# Substitutions in a nanobody against a CdiA-CT RNase A domain

The target is a bacterial CdiA-CT RNase A domain-containing protein from Enterobacterales.

Target sequence: MKIWGHAIRGHVGKINAQLLARFEADPKIRASSTFTDMKTADWAIGNGVAANQDKISAFMAGSDTRIILNYESSTNIGRVIYKGQTKSIDSNKVVIVIDKDPLMPNGYRIQTAYPR

Starting nanobody, numbered sequentially like the target: EVQLQESGGGLVQAGGSLRLSCAASGSGFRIIRMGWYRQAPGKQREVVAVIDNTGTAGYVDSVKGRFTISRDNAKNTVYLQMNSLKPEDTAVYYCNVLIVKRGLNQEWGKGTLVTVSS

Every structure and binding effect described here is predicted by computation, not measured.

## 1. L98Q

With L98Q in CDR3, the predicted effect is negative. In the starting design, which is the incumbent, the binder's Leu98 rests against the target's Asn106. Glutamine puts a polar amide in place of that hydrocarbon surface, which may suit the spot less well. The variant has no reliable modelled pose, so its contacts are unknown.

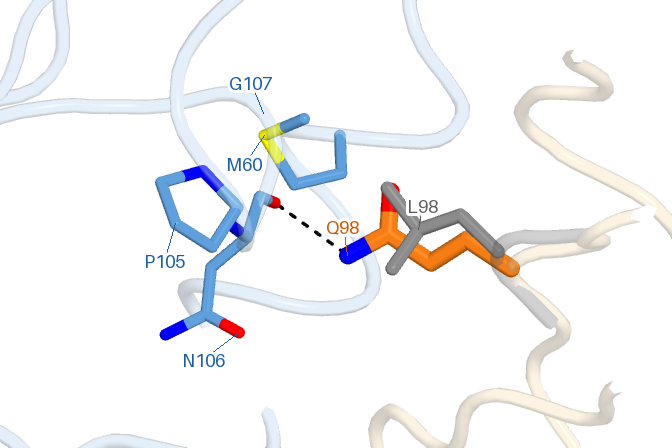
L98Q near the target's Met60, Pro105 and Asn106, with the old side chain gray, the new one orange and target residues blue. Only one of the repeated predictions is pictured each time, with dashes for its possible hydrogen bonds; the text goes by what most predictions agree on, which may be fewer bonds.

## 2. Q106T

Q106T, also in CDR3, is predicted to weaken binding. The binder's Gln106 lies against the target's Pro105 and hydrogen-bonds to its backbone. Threonine branches close to the main chain and carries only a hydroxyl, so it may not present a suitable polar group here. Its placement is uncertain.

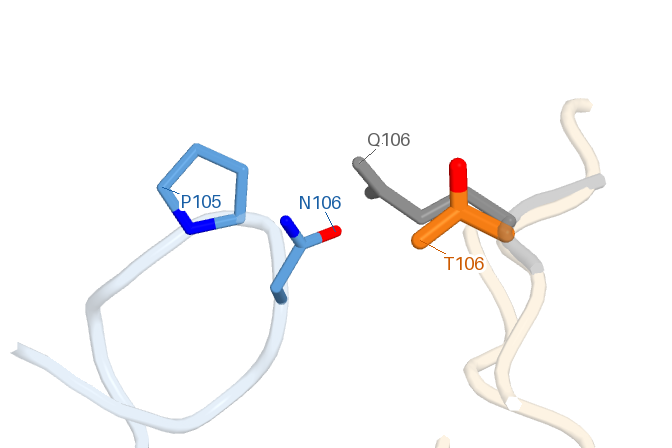
Q106T with the target's Pro105 and Asn106.

## 3. Q106Y

By the model, Q106Y is far less likely to bind. Tyrosine can donate a hydrogen bond, but from the end of a rigid ring, which may fit poorly where glutamine meets the target's Pro105. No dependable pose is available to check this.

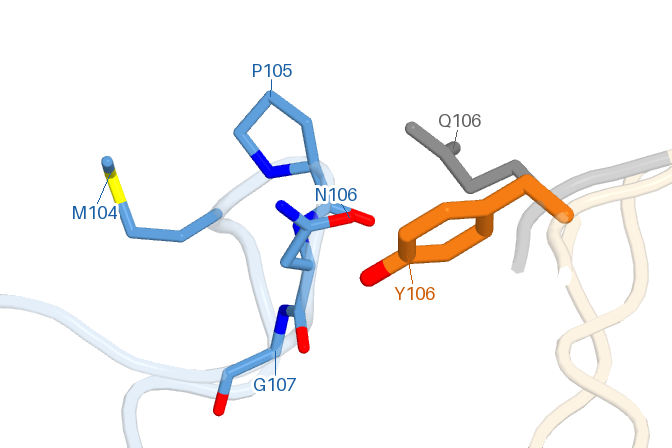
Q106Y beside the target's loop from Met104 to Gly107.

## 4. V50I/L98R

The pair V50I/L98R is far inferior by the score. In the incumbent, Val50 of CDR2 contacts the target's Pro102, and Leu98 contacts the target's Asn106. Isoleucine adds bulk to one site and arginine brings a long, charged chain to the other. The pose is unresolved, and either could be responsible.

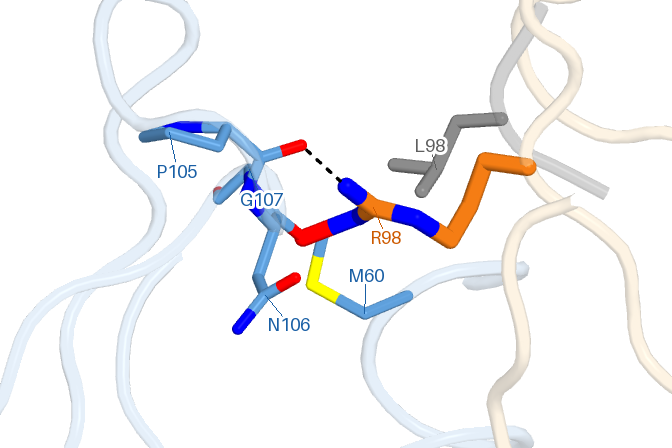
L98R near the target's Met60, Pro105 and Asn106.

## 5. L98Y/G103R

L98Y/G103R, both in CDR3, has a strongly negative predicted effect. An aromatic ring replaces the leucine lying on the target's Asn106, and arginine replaces a glycine that only grazes the target's Ser57. Crowding or lost loop flexibility is plausible, but the model cannot place this variant with confidence, and the two effects cannot be separated.

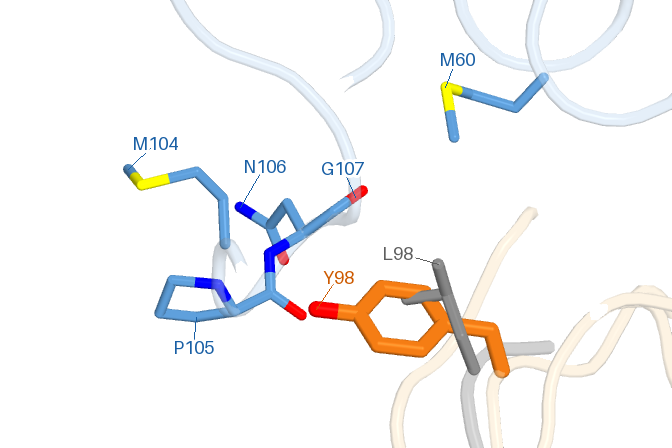
L98Y with the target's Met60 and Met104 to Gly107.

## 6. R33Y/G58L

R33Y/G58L is predicted to weaken binding greatly. Arg33 in CDR1 hydrogen-bonds to the backbone of the target's Pro102, Met104 and Pro105. Its guanidinium group can serve several carbonyl oxygens at once, which a tyrosine hydroxyl cannot. Leucine also adds bulk in CDR2, where Gly58 brushes the target's Leu103. Both changes are suspect, and no trustworthy pose emerges.

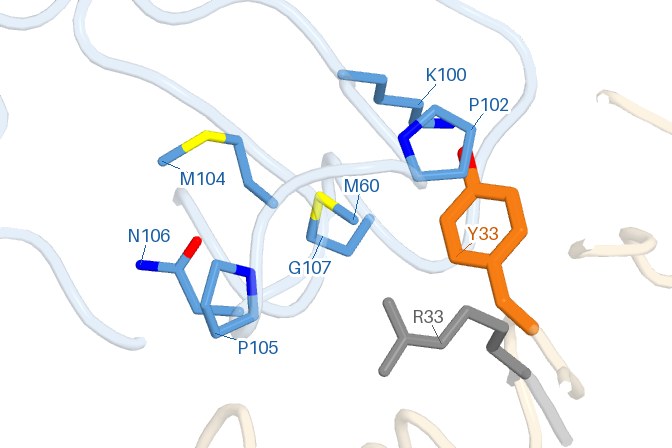
R33Y facing the target's Pro102, Met104 and Pro105.

## 7. R33L/L104I

The model rates R33L/L104I much less likely to bind. A leucine side chain cannot make any of Arg33's hydrogen bonds. In CDR3, isoleucine reshapes the binder's Leu104, which nestles against the target's Met60, Asn106 and Tyr108. The arginine seems the larger loss, though neither substitution is isolated and the binding geometry is uncertain.

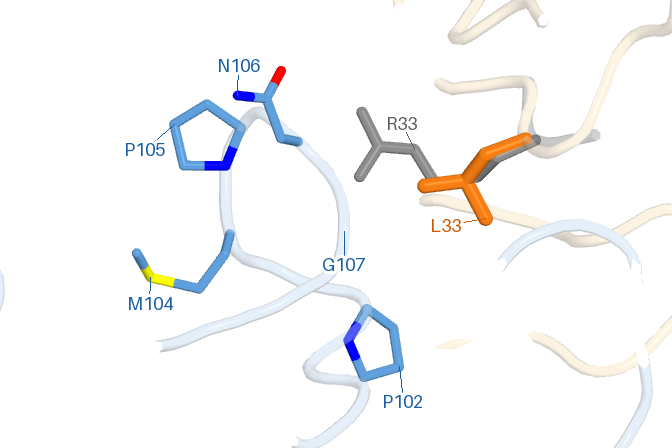
R33L beside the target's Pro102, Met104 and Pro105.

## 8. V100G

For V100G in CDR3, the predicted effect is negative. The binder's Val100 makes only marginal contact with the target's Ser57, so contacts explain little, and the variant has no firm pose. Glycine may loosen a loop that valine helps to shape.

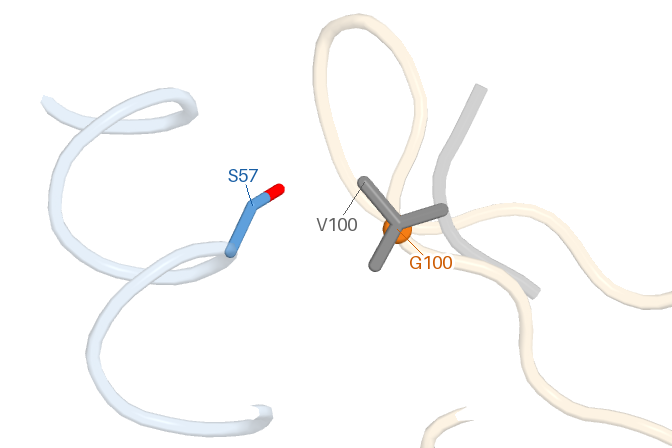
V100G with the target's Ser57.

## 9. L104V

L104V is inferior by the score. Valine is still hydrophobic, but it is shorter and branches earlier, so it may fill the space by the target's Met60, Asn106 and Tyr108 less well than leucine. That is an inference from the incumbent, since the variant cannot be positioned reliably.

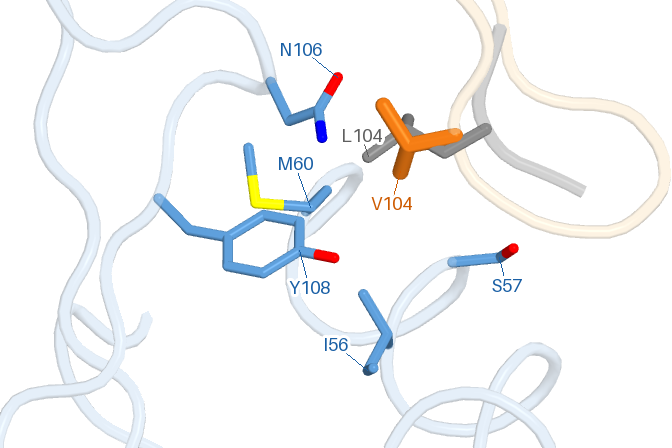
L104V among the target's Ser57, Met60, Asn106 and Tyr108.

## 10. G58I

G58I alone makes the nanobody far less likely to bind, by the model. Gly58 has only glancing contact with the target's Leu103, but a light contact need not mean spare room. Isoleucine may crowd the target or strain the binder's backbone, and the uncertain pose cannot tell these apart. The starting design remains the incumbent.

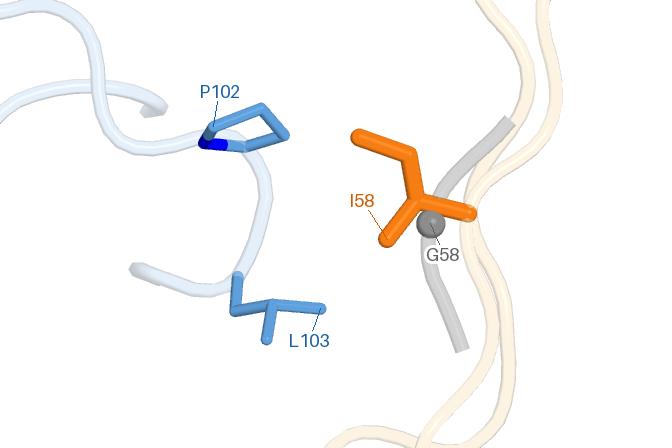
G58I next to the target's Pro102 and Leu103.

## 11. Q106N

Q106N is predicted to strengthen binding. Asparagine keeps glutamine's amide on a chain one carbon shorter. It gives up packing on the target's Pro105, keeps the hydrogen bond to that residue's backbone, and adds another to the target's Asn106. A better-placed amide probably helps, and this design becomes the incumbent.

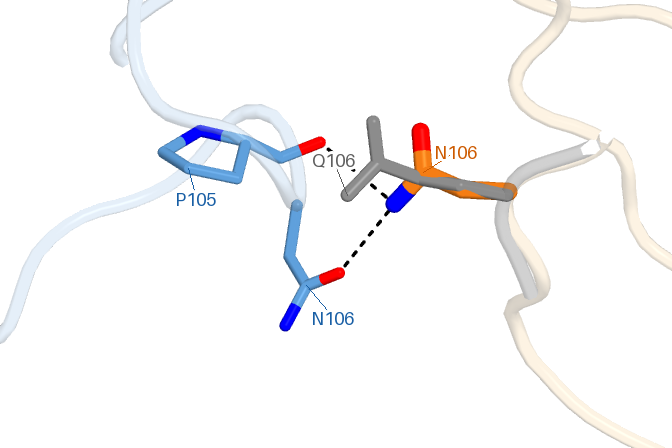
Q106N with the target's Pro105 and Asn106.

## 12. D52L/T56V

Adding D52L/T56V in CDR2 has a positive predicted effect. Neither Asp52 nor Thr56 has a consistent contact with the target. Leu52 now lies against the target's Pro102, Val56 skims it, and the binder's Val100 settles onto the target's Ser57. Nonpolar side chains plausibly suit the proline ring better than charged or polar ones. The credit belongs to the pair, and both are carried forward.

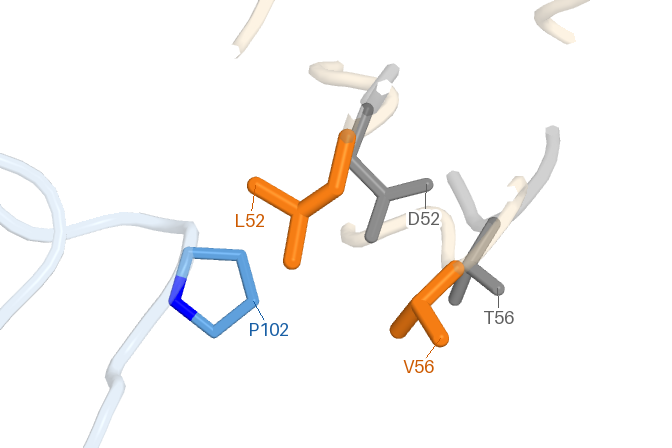
D52L/T56V around the target's Pro102.

## 13. R33M

R33M is far inferior to the new incumbent by the score. Methionine is long and flexible like arginine, but its side chain donates no hydrogen bonds. The bonds to the target's Pro102, Met104 and Pro105 disappear, and the nanobody is modelled in another pose, with Met33 against the target's Gln18 and Ala21. This single substitution suggests that Arg33 anchors the binder on the loop.

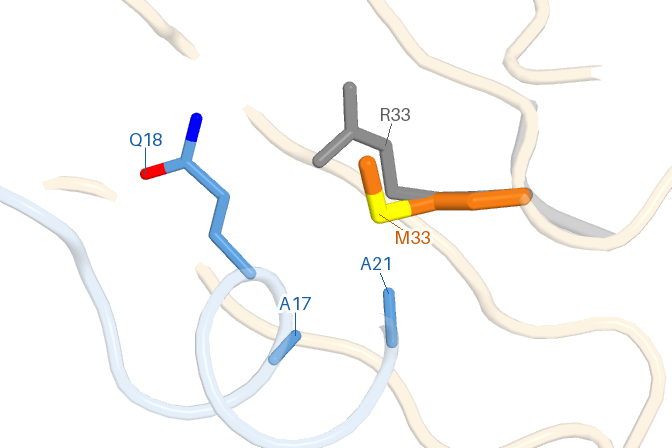
R33M with the target's Ala17, Gln18 and Ala21.

## 14. N53F

N53F in CDR2 leaves predicted binding about the same. Asn53 hydrogen-bonds to the backbone of the target's Ala61, whereas phenylalanine packs against that residue, and the binder's Val100 loses its packing on the target's Ser57. The gains and losses may cancel. The incumbent keeps Asn53.

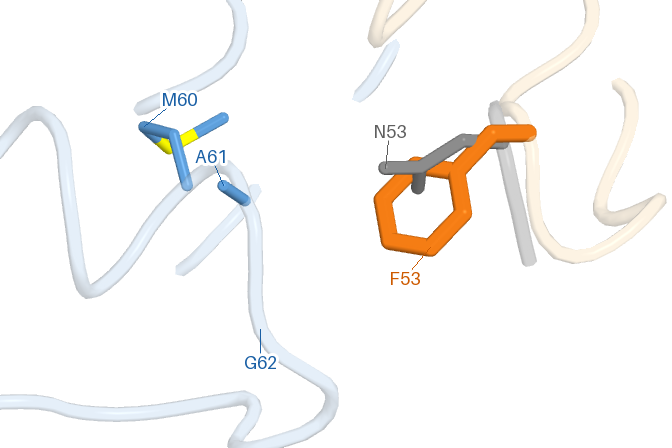
N53F near the target's Met60, Ala61 and Gly62.

## 15. N106R

The predicted effect of N106R is neutral. Arginine trades asparagine's two hydrogen bonds for packing on the target's Pro105, so those bonds are not indispensable and a long side chain can fit. Unlike threonine and tyrosine, arginine has neither an early branch nor a ring, which may let it adapt. Asparagine is retained.

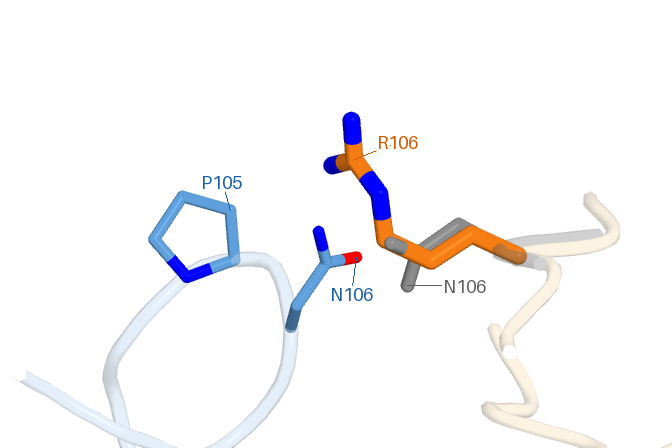
N106R with the target's Pro105 and Asn106.

## 16. I32V

I32V in CDR1 is superior by the score. Valine has one carbon fewer than isoleucine and still contacts Met60 and Ala61 on the target's helix. New packing appears elsewhere: the binder's Arg33 on the target's Pro102, Val50 on the target's Leu103, and Leu52 on the target's Lys100. The smaller side chain may let the whole binder sit closer. This design takes over as incumbent.

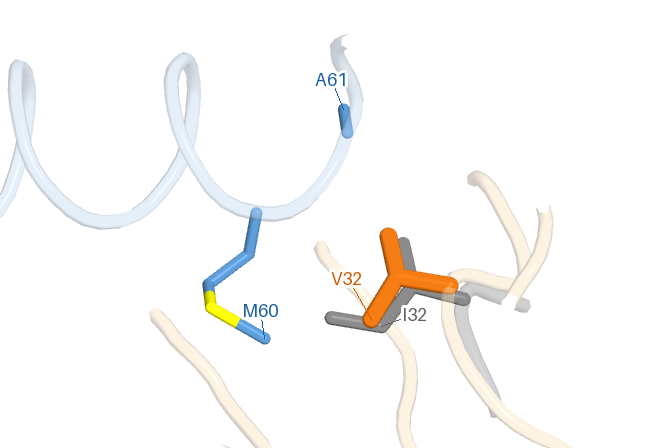
I32V against the target's Met60 and Ala61.

## 17. G58A/L104I

G58A/L104I is predicted to weaken binding. Ala58 presses on the target's Pro102 and Leu103, which glycine only brushes, and Ile104 keeps leucine's contacts with the target's Met60 and Tyr108. The binder's Thr54 also gains contact with the target's Ser63. However, the packing that Arg33, Val50 and Leu52 gain with I32V is all lost. The added methyl may prop the binder away from the loop, though isoleucine could also be responsible. Neither substitution is kept.

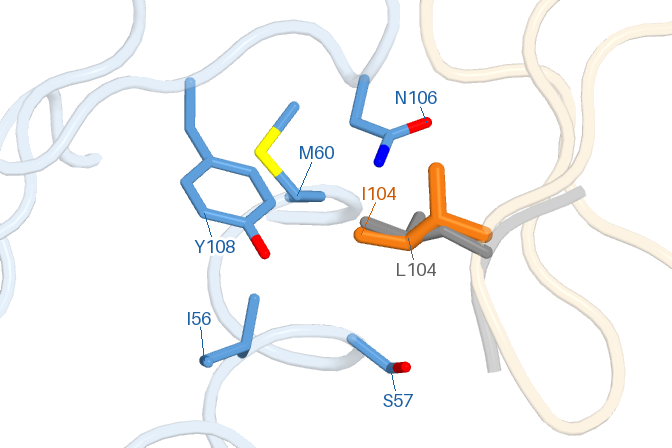
L104I among the target's Ser57, Met60, Asn106 and Tyr108.

## What this target wants from a binder

The best design overall carries I32V/D52L/T56V/Q106N. By the model, it is far more likely to bind than the starting nanobody, and its interface is predicted with confidence.

Its sequence: EVQLQESGGGLVQAGGSLRLSCAASGSGFRIVRMGWYRQAPGKQREVVAVILNTGVAGYVDSVKGRFTISRDNAKNTVYLQMNSLKPEDTAVYYCNVLIVKRGLNNEWGKGTLVTVSS

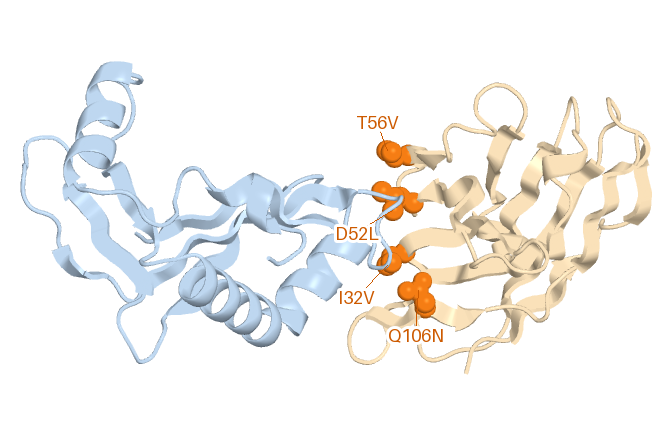
The whole final complex, with the target pale blue, the binder pale orange and the side chains that differ from the start as orange spheres.

The predictions favor a binder that holds the target's Pro102 to Asn106 loop in two ways. Arg33 hydrogen-bonds to its backbone, while framework Val47 and CDR2's Val50 and Leu52 cover the target's Pro102 and Leu103 with aliphatic side chains, with Val56 nearby. Binder position 106, beside the target's Pro105, does best with asparagine or arginine. Leucine at binder position 98, against the target's Asn106, outperforms every design that replaces it.

On the target's helix, the predictions favor compact hydrophobic residues: the binder's Val32 on Met60 and Ala61, its Val100 on Ser57, and its Leu104 between Met60 and the strand residue Tyr108. Binder position 53 accepts either asparagine, which bonds to the helix backbone, or phenylalanine.

The predictions argue against replacing the binder's Arg33, adding bulk at Gly58, shortening Leu104, making position 98 polar or position 100 glycine, and putting threonine or tyrosine at 106. A new local contact is favored only if the rest of the interface still fits around it.